# Mutations in a minibinder against a Vibrionaceae AAA family ATPase

Our target is an AAA family ATPase from Vibrionaceae, possibly a single domain of it: MIIFIFPKKTSDFNYVYCGLRDEQGNTRTKDEQFKKFHNTWKRIDKLKRLKKWKNVISNFLEAELIDLFIKPSPIDPKKLYFDIIGFSKAFESLSSGQAIVLFVVSEIVANIRLDSLLLFDEPETHLHPNAISQLMNGIAELISEFESYCIIATHSPIIIQDMFSRDVLVISREENIPLVRNIGTESFGENLSVITEIVFGNRVIPKFYETTIKKLVNRHKTYDKVLEVMKEGNLPVSLNVRLYLQSLVNKKC

Our starting design is a 93-residue minibinder: GETLADLIREFPGDRGRRIIVGAAPLVVRHALPDVPDEEFAPEVRRDADATRGRRPSMQDIADALQRILSRHADRLSPGADEMHVLFVMPPHR

Structure prediction before any mutation:
Amino acid sequence: MIIFIFPKKTSDFNYVYCGLRDEQGNTRTKDEQFKKFHNTWKRIDKLKRLKKWKNVISNFLEAELIDLFIKPSPIDPKKLYFDIIGFSKAFESLSSGQAIVLFVVSEIVANIRLDSLLLFDEPETHLHPNAISQLMNGIAELISEFESYCIIATHSPIIIQDMFSRDVLVISREENIPLVRNIGTESFGENLSVITEIVFGNRVIPKFYETTIKKLVNRHKTYDKVLEVMKEGNLPVSLNVRLYLQSLVNKKC
Amino acid sequence: GETLADLIREFPGDRGRRIIVGAAPLVVRHALPDVPDEEFAPEVRRDADATRGRRPSMQDIADALQRILSRHADRLSPGADEMHVLFVMPPHR
């Protein structure tokens, strides 16, 4: 669920909630999304943000596609205009993930102000990994330009991988006591498996495949026999599984 | 009583208090789904007031969340595995 909070217009705070998925976000047709988007692009144009919008969406859309709907004005080539017919054509070629990212980023461009606060509640829930990275790049650019802040609640190692560890808090429970701490190791650019183990504490709870391997070791006893069972077919068993299997066999008396 | 929406409306022009008040909804959704806002809003107000006129550090945010979660620890779902709610600020440029 994605939640936006901007400062409220009746004071120095303008909080604008851009609800994308109160209806689960996955039930709209492309036509319904296009119709809802109509007010968004008009607001971007009214705020004279078409150039900023083009720059931000270039993080995840090809220039050829963007050029179909954000064009130099024929009257004043220093100005841009939105071509709705061109957009309809471009939108047909978007993947579902690209369309969601475009829609979310466009809502931010239409509503963000100086000193805004954006809240994202598990934005990864309905997005493929590539779309998550594309969204994060768009958000980062907008936050920088508008001197704004973003707080993201996430379980996605992909989002965490894009952040410096000093900007990440881990909320965990130890013996029924909640703890809030820094992650303790650098997350920026780190291997996703390492982030998952270090940040989420998965080492305490056996993974399903580890439970399966333990059962196989108990049943077949030796490294070679267990490996033979897992190799059924021509595909090699992963290095991670082979290392874990060896450690289990080595620990048996 | 006082809700998180009331707190959001009350802190105009104070960037630091907005950040603290913004963190509380994420805590409620993940850690305290059955606790109404009114029961933890006083802790949120106290932490927001402590950052008045300044930008909170990540440690200020962590300390605020720690106090809220500790106060309501008996209401965390029993038998749930570790909670993993991460606050992630954008990378520094």
């Amino acid at each position: 669920m994605i939640i936006f909070i901007f400062p409220k217009k009746t004071s120095d705070f303008n909080y604008v909630y851009c609800g994308l998925r109160d209806e689960q976000g996955n039930t709209r047709t492309k036509d319904e999304q296009f119709k809802k988007f109509h007010n968004t692009w008009k607001r971007i144009d009214k705020l004279k943000r078409l150039k900023k919008w083009k720059n931000v969406i270039s993080n995840f859309l090809e220039a050829e596609l963007i050029d179909l709907f954000i064009k130099p004005s024929p009257i004043d080539p220093k100005k841009l205009y939105f071509d709705i017919i061109g957009f309809s054509k471009a939108f047909e070629s978007l993947s579902s993930g690209q369309a969601i990212v475009l829609f979310v980023v466009s809502e931010i461009v239409a509503n963000i102000r100086l000193d805004s606060l954006l809240l994202f509640d598990e934005p990864e829930t309905h997005l493929h990994p590539n779309a998550i990275s594309q969204l994060m790049n768009g958000i980062a650019e907008l936050i920088s330009e508008f001197e704004s802040y973003c707080i993201i609640a996430t379980h996605s190692p992909i989002i965490i991988q894009d952040m410096f560890s000093r900007d990440v808090l881990v909320i965990s429970r130890e013996e029924n006591i909640p703890l809030v701490r820094n992650i303790g190791t650098e997350s920026f650019g780190e291997n996703l498996s390492v982030i998952t183990e270090i940040v989420f504490g998965n080492r305490v709870i056996p993974k399903f495949y580890e439970t399966t391997i333990k059962k196989l070791v108990n049943r077949h006893k030796t490294y070679d026999k267990v490996l033979e069972v897992m190799k059924e077919g021509n595909l090699p068993v992963s290095l991670n599984v082979r290392l874990y299997l060896q450690s289990l066999v080595n620990k048996k008396c | 009583g006082e809700t998180l929406a009331d707190l959001i409306r009350e802190f105009p022009g104070d960037r630091g208090r907005r950040i603290i008040v913004g963190a509380a909804p994420l805590v409620v959704r993940h850690a305290l789904p059955d606790v109404p806002d009114e029961e933890f809003a006083p802790e949120v107000r106290r932490d927001a007031d402590a950052t008045r006129g300044r930008r909170p550090s990540m440690q200020d945010i962590a300390d605020a969340l720690q106090r809220i979660l500790s106060r309501h620890a008996d209401r965390l779902s029993p038998g749930a595995d570790e909670m993993h709610v991460l606050f992630v600020m954008p990378p520094h440029r």

The site centres on two target strands, Tyr149 to Thr154 and Val168 to Arg173, with the acidic Asp115 and Asp121 nearby. The binder meets it with helices, loops and one strand. None of these binders has been made or assayed, so every structure and binding effect is a prediction. We compare each mutant with the template, the best design so far, and carry a mutation forward only if it improves on that.

1. Introduced into the binder's first helix, arginine 9 to aspartate gives a predicted affinity that is conserved. Arginine lies against the target's Lys8, while aspartate meets its Pro7 and Lys9. Elsewhere, binder Val27 gains a contact and binder Arg29 loses a salt bridge, so the changes may cancel.

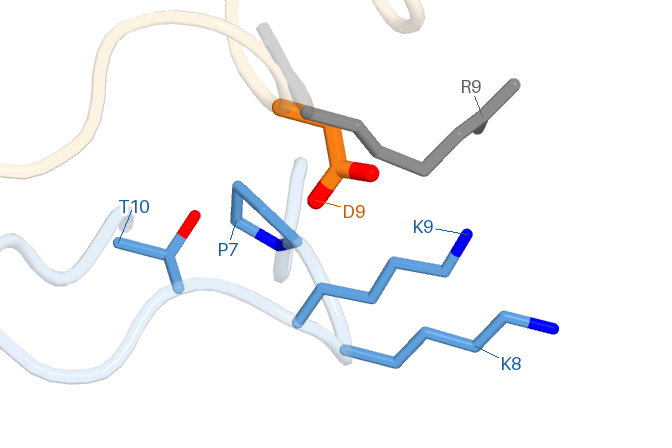
Arginine 9 to aspartate, with the old side chain in gray, the new in orange, and target Pro7, Lys8, Lys9 and Thr10 in blue. In every panel, a dashed line is a polar contact in that particular model; the text follows the consensus of the predictions, so the two can differ.

2. We flag valine 85 to aspartate, in the binder's strand, as predicted to bind far more loosely than the template. Valine only grazes target Ala153, Thr154 and Leu169. The mutant cannot be placed reliably, so we have no new contacts to read. Plausibly, a charge with little liking for strands is costly in these largely nonpolar surroundings.

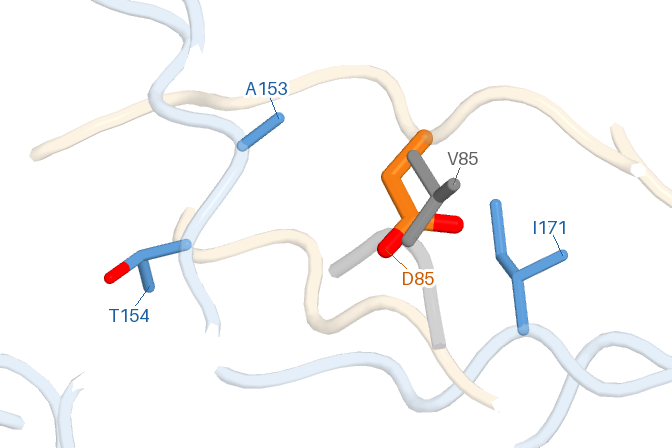
Valine 85 to aspartate, with target Ala153, Thr154 and Ile171.

3. The model suggests that histidine 84 to leucine leaves affinity higher than before. This strand residue keeps its backbone hydrogen bond to target Ile171, while its packing moves from target His155 to Ala153. Binder Val27 also reaches Ile171. A nonpolar side chain probably suits this patch better, and Leu84 joins the template.

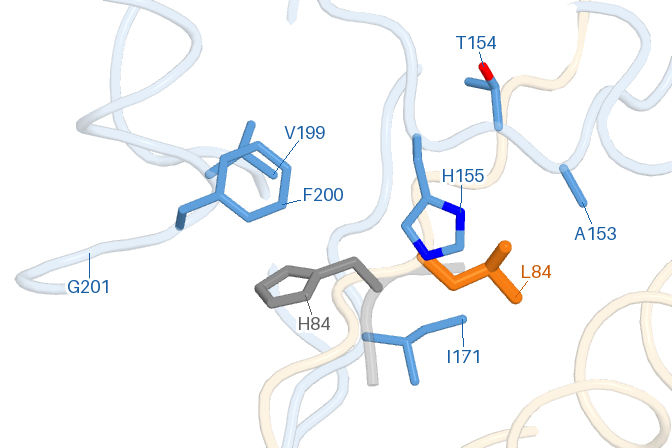
Histidine 84 to leucine, with target Ala153, His155 and Ile171.

4. Next comes the binder carrying phenylalanine 87 to isoleucine, which outperforms the template in predicted binding. Both residues pair with target Ile152 through the strand backbone. The ring rests on target Ile152, Met163 and Asp167, whereas isoleucine sits among Ile160, Met163 and Val168. That wholly hydrophobic setting, and isoleucine's preference for strands, may explain the gain. We keep Ile87.

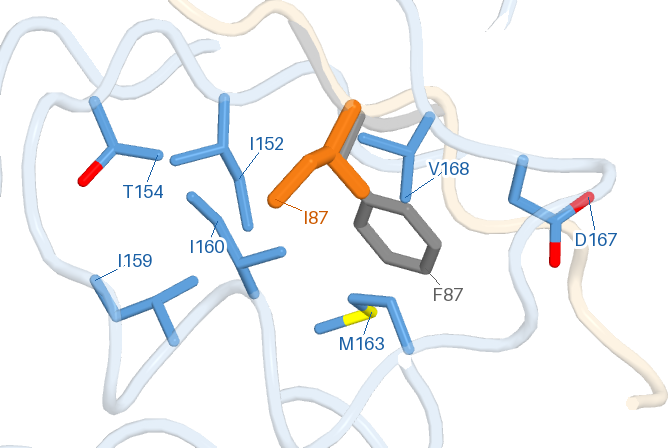
Phenylalanine 87 to isoleucine, with target Ile152, Ile160, Met163 and Val168.

5. With proline 90 to isoleucine, the binder is expected to bind far less tightly. Just beyond the strand, proline touches target Tyr149 and Asp167. Isoleucine retains only Tyr149, and binder Pro12, Leu84 and Ile87 also lose contacts. The proline ring may hold this loop in a shape that supports the wider interface.

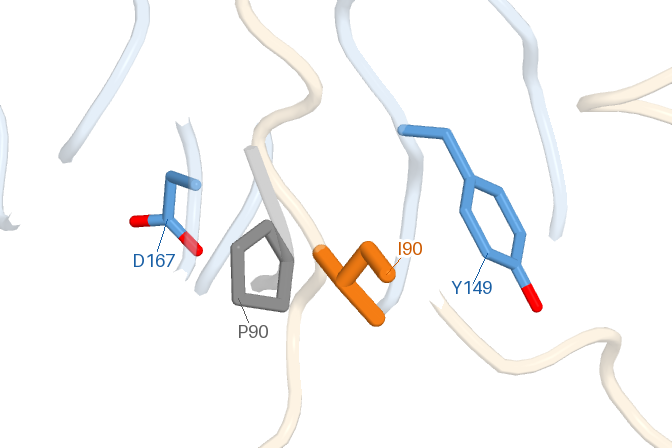
Proline 90 to isoleucine, with target Tyr149 and Asp167.

6. Placed in the first helix, leucine 4 to methionine leaves computed affinity essentially intact. Neither side chain makes lasting contact with the target, which fits a neutral swap. Binder Leu84 parts from target His155 at no evident cost.

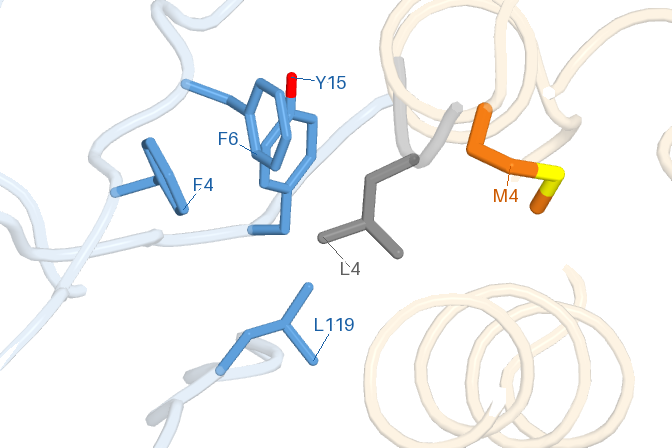
Leucine 4 to methionine, with target Phe4, Phe6, Tyr15 and Leu119.

7. The prediction flags isoleucine 61 to tryptophan, in the fourth helix, as probably looser than the template. Both residues lean on target Leu169. Elsewhere some packing is gained and some lost, and binder Arg55 gives up its hydrogen bond to target Tyr149. The bulky ring may be accommodated at its neighbours' expense.

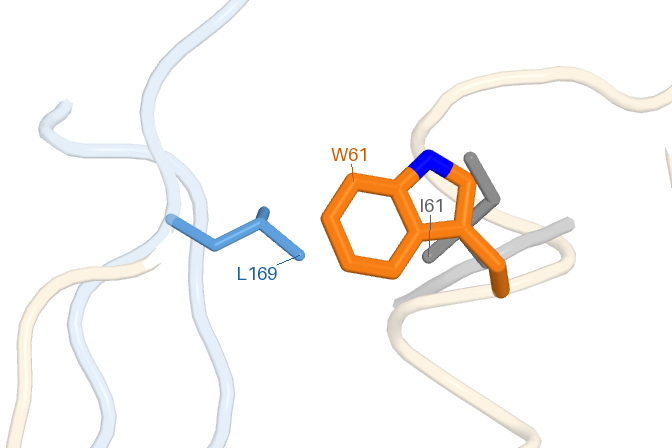
Isoleucine 61 to tryptophan, with target Leu169.

8. Modelling suggests that isoleucine 19 to leucine leaves affinity where it was. From the second helix, both isomers touch target Tyr149, and leucine also reaches Ile151. An added contact need not bring an advantage, and the template keeps isoleucine.

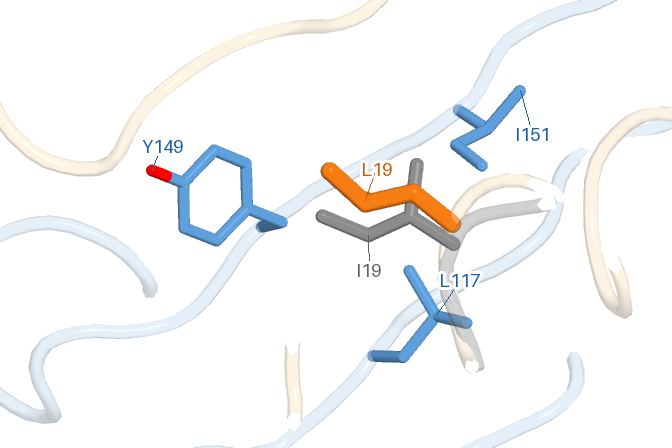
Isoleucine 19 to leucine, with target Leu117, Tyr149 and Ile151.

9. Now take the binder carrying valine 88 to isoleucine, which matches the template in predicted binding. The strand's backbone hydrogen bond to target Asp167 survives, and the longer side chain reaches target Ile151. Contacts lost by binder Pro12, Met83 and Leu84 may offset that addition.

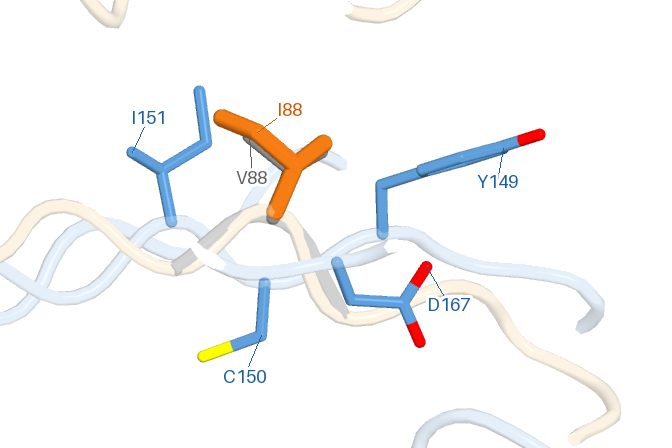
Valine 88 to isoleucine, with target Tyr149, Cys150, Ile151 and Asp167.

10. With arginine 55 to glutamate, the binder is expected to bind about as tightly. Either residue hydrogen-bonds from this loop to target Tyr149, which may be why reversing the charge matters so little. Contacts around the binder's strand and tail rearrange without a clear net effect.

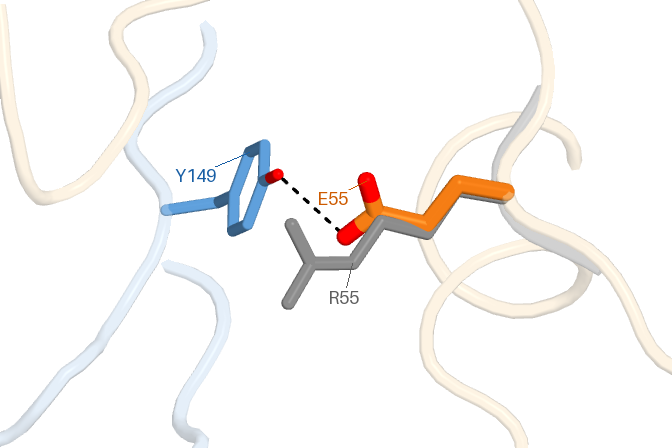
Arginine 55 to glutamate, with target Tyr149.

11. Introduced into the second helix, histidine 30 to tyrosine compromises predicted affinity. Histidine hydrogen-bonds to target Asp121 and lies against Glu122. Tyrosine leaves both for target His155, and that packing apparently cannot replace a polar partner for the acidic pair.

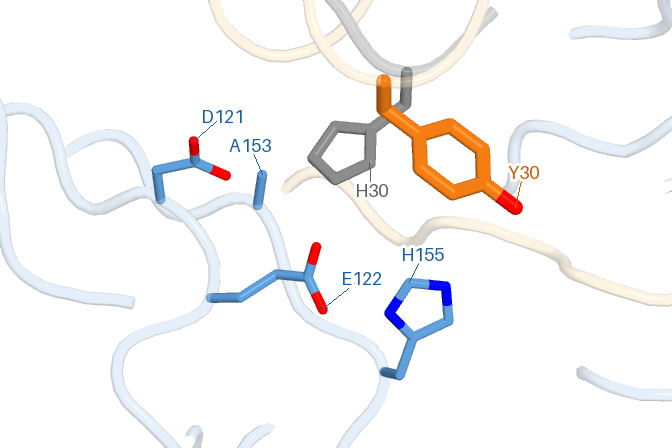
Histidine 30 to tyrosine, with target Asp121, Glu122 and His155.

12. We flag leucine 84 to methionine as probably indistinguishable from the template in computed binding. Methionine preserves the backbone bond to target Ile171 and the contact with His155, trading packing against Ala153 for Ile171. This strand position seems content with either nonpolar side chain, and leucine stays.

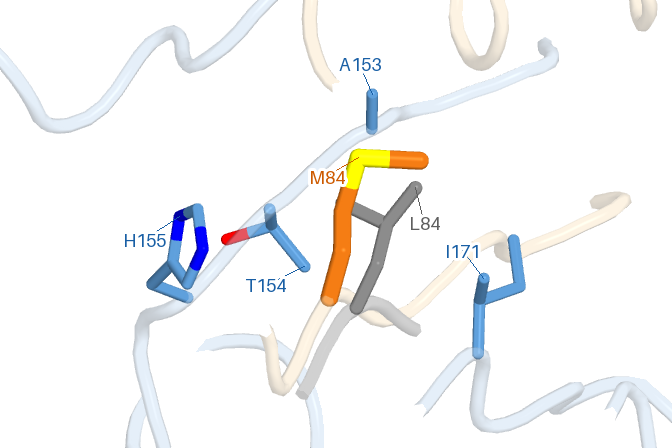
Leucine 84 to methionine, with target Ala153, His155 and Ile171.

13. The model suggests that valine 27 to tryptophan leaves affinity far lower than before. Valine, in the second helix, nestles against target Ile171. Tryptophan finds no stable contact, and the whole binder shifts, losing interactions at its Pro12, Ile87 and His92. Most likely there is no room for so large a ring.

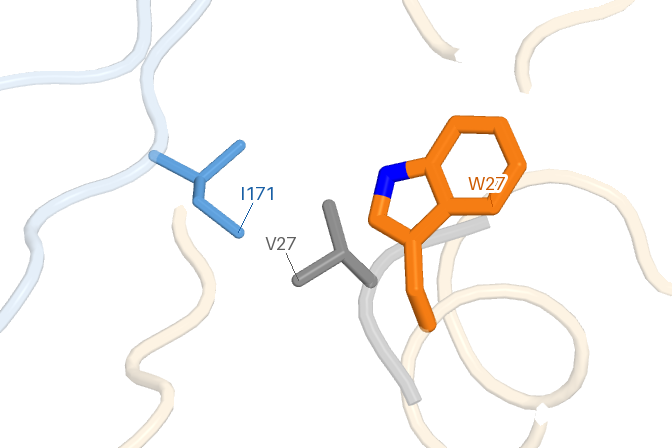
Valine 27 to tryptophan, with target Ile171.

14. Consider the binder carrying proline 12 to alanine, which is predicted to outperform the template. In the loop after the first helix, proline touches target Thr10, whereas alanine lies against the aromatic Phe13 and Tyr15. Binder Arg18 gains target Leu117, although binder Pro90 and His92 lose contacts. Removing proline's constraint may let the loop settle against the rings. Ala12 enters the template.

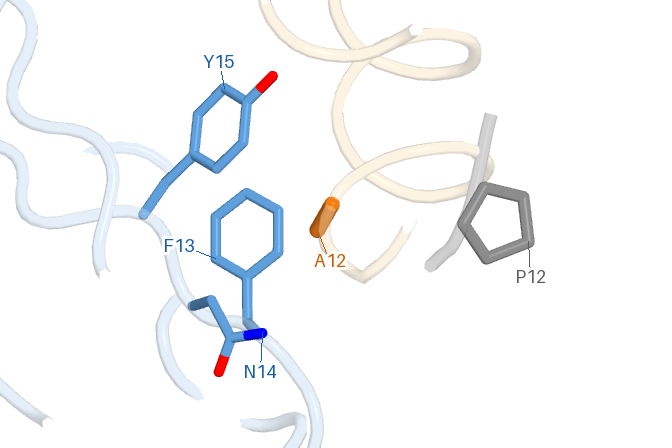
Proline 12 to alanine, with the old binder overlaid on the new pose beside target Phe13, Asn14 and Tyr15.

15. With alanine 12 to serine, the binder is expected to bind just about as tightly. Serine keeps target Tyr15 but loses Phe13, which binder Arg18 now touches. Either small residue seems to serve this loop, and we retain alanine.

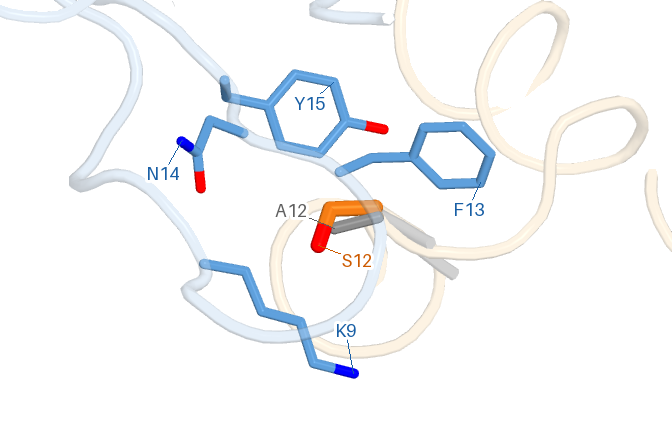
Alanine 12 to serine, with target Lys9, Phe13, Asn14 and Tyr15.

The best design combines histidine 84 to leucine, phenylalanine 87 to isoleucine and proline 12 to alanine. It is predicted to bind far better than the start, with a confidently modelled interface.

Its sequence is: GETLADLIREFAGDRGRRIIVGAAPLVVRHALPDVPDEEFAPEVRRDADATRGRRPSMQDIADALQRILSRHADRLSPGADEMLVLIVMPPHR

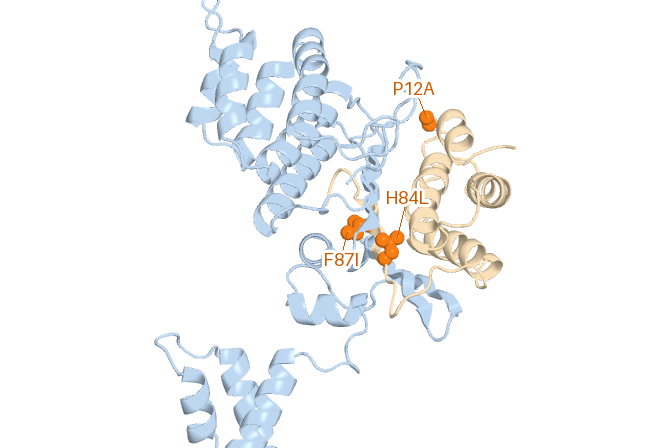
The final complex, with the target in pale blue, the binder in pale orange, and side chains that differ from the start as orange spheres.

So what does this target want? The predictions favor a binder strand, residues 84 to 89, whose backbone pairs with both central target strands and whose side chains are nonpolar. That means leucine or methionine at 84, valine at 85, isoleucine over phenylalanine at 87, and valine or isoleucine at 88, with proline following at 90.

Around that strand, they favor compact hydrophobic residues at binder positions 27 and 61, against target Ile171 and Leu169. They also favor histidine at 30 for target Asp121, and alanine or serine at 12 beside target Tyr15. Binder Arg15, Arg18 and Arg29 form salt bridges with the target's aspartates, though no mutant tests them. Binder positions 4, 9, 19 and 55 tolerate the swaps tried. The predictions argue against tyrosine at 30 and tryptophan at 61, and most strongly against tryptophan at 27, aspartate at 85 and isoleucine at 90.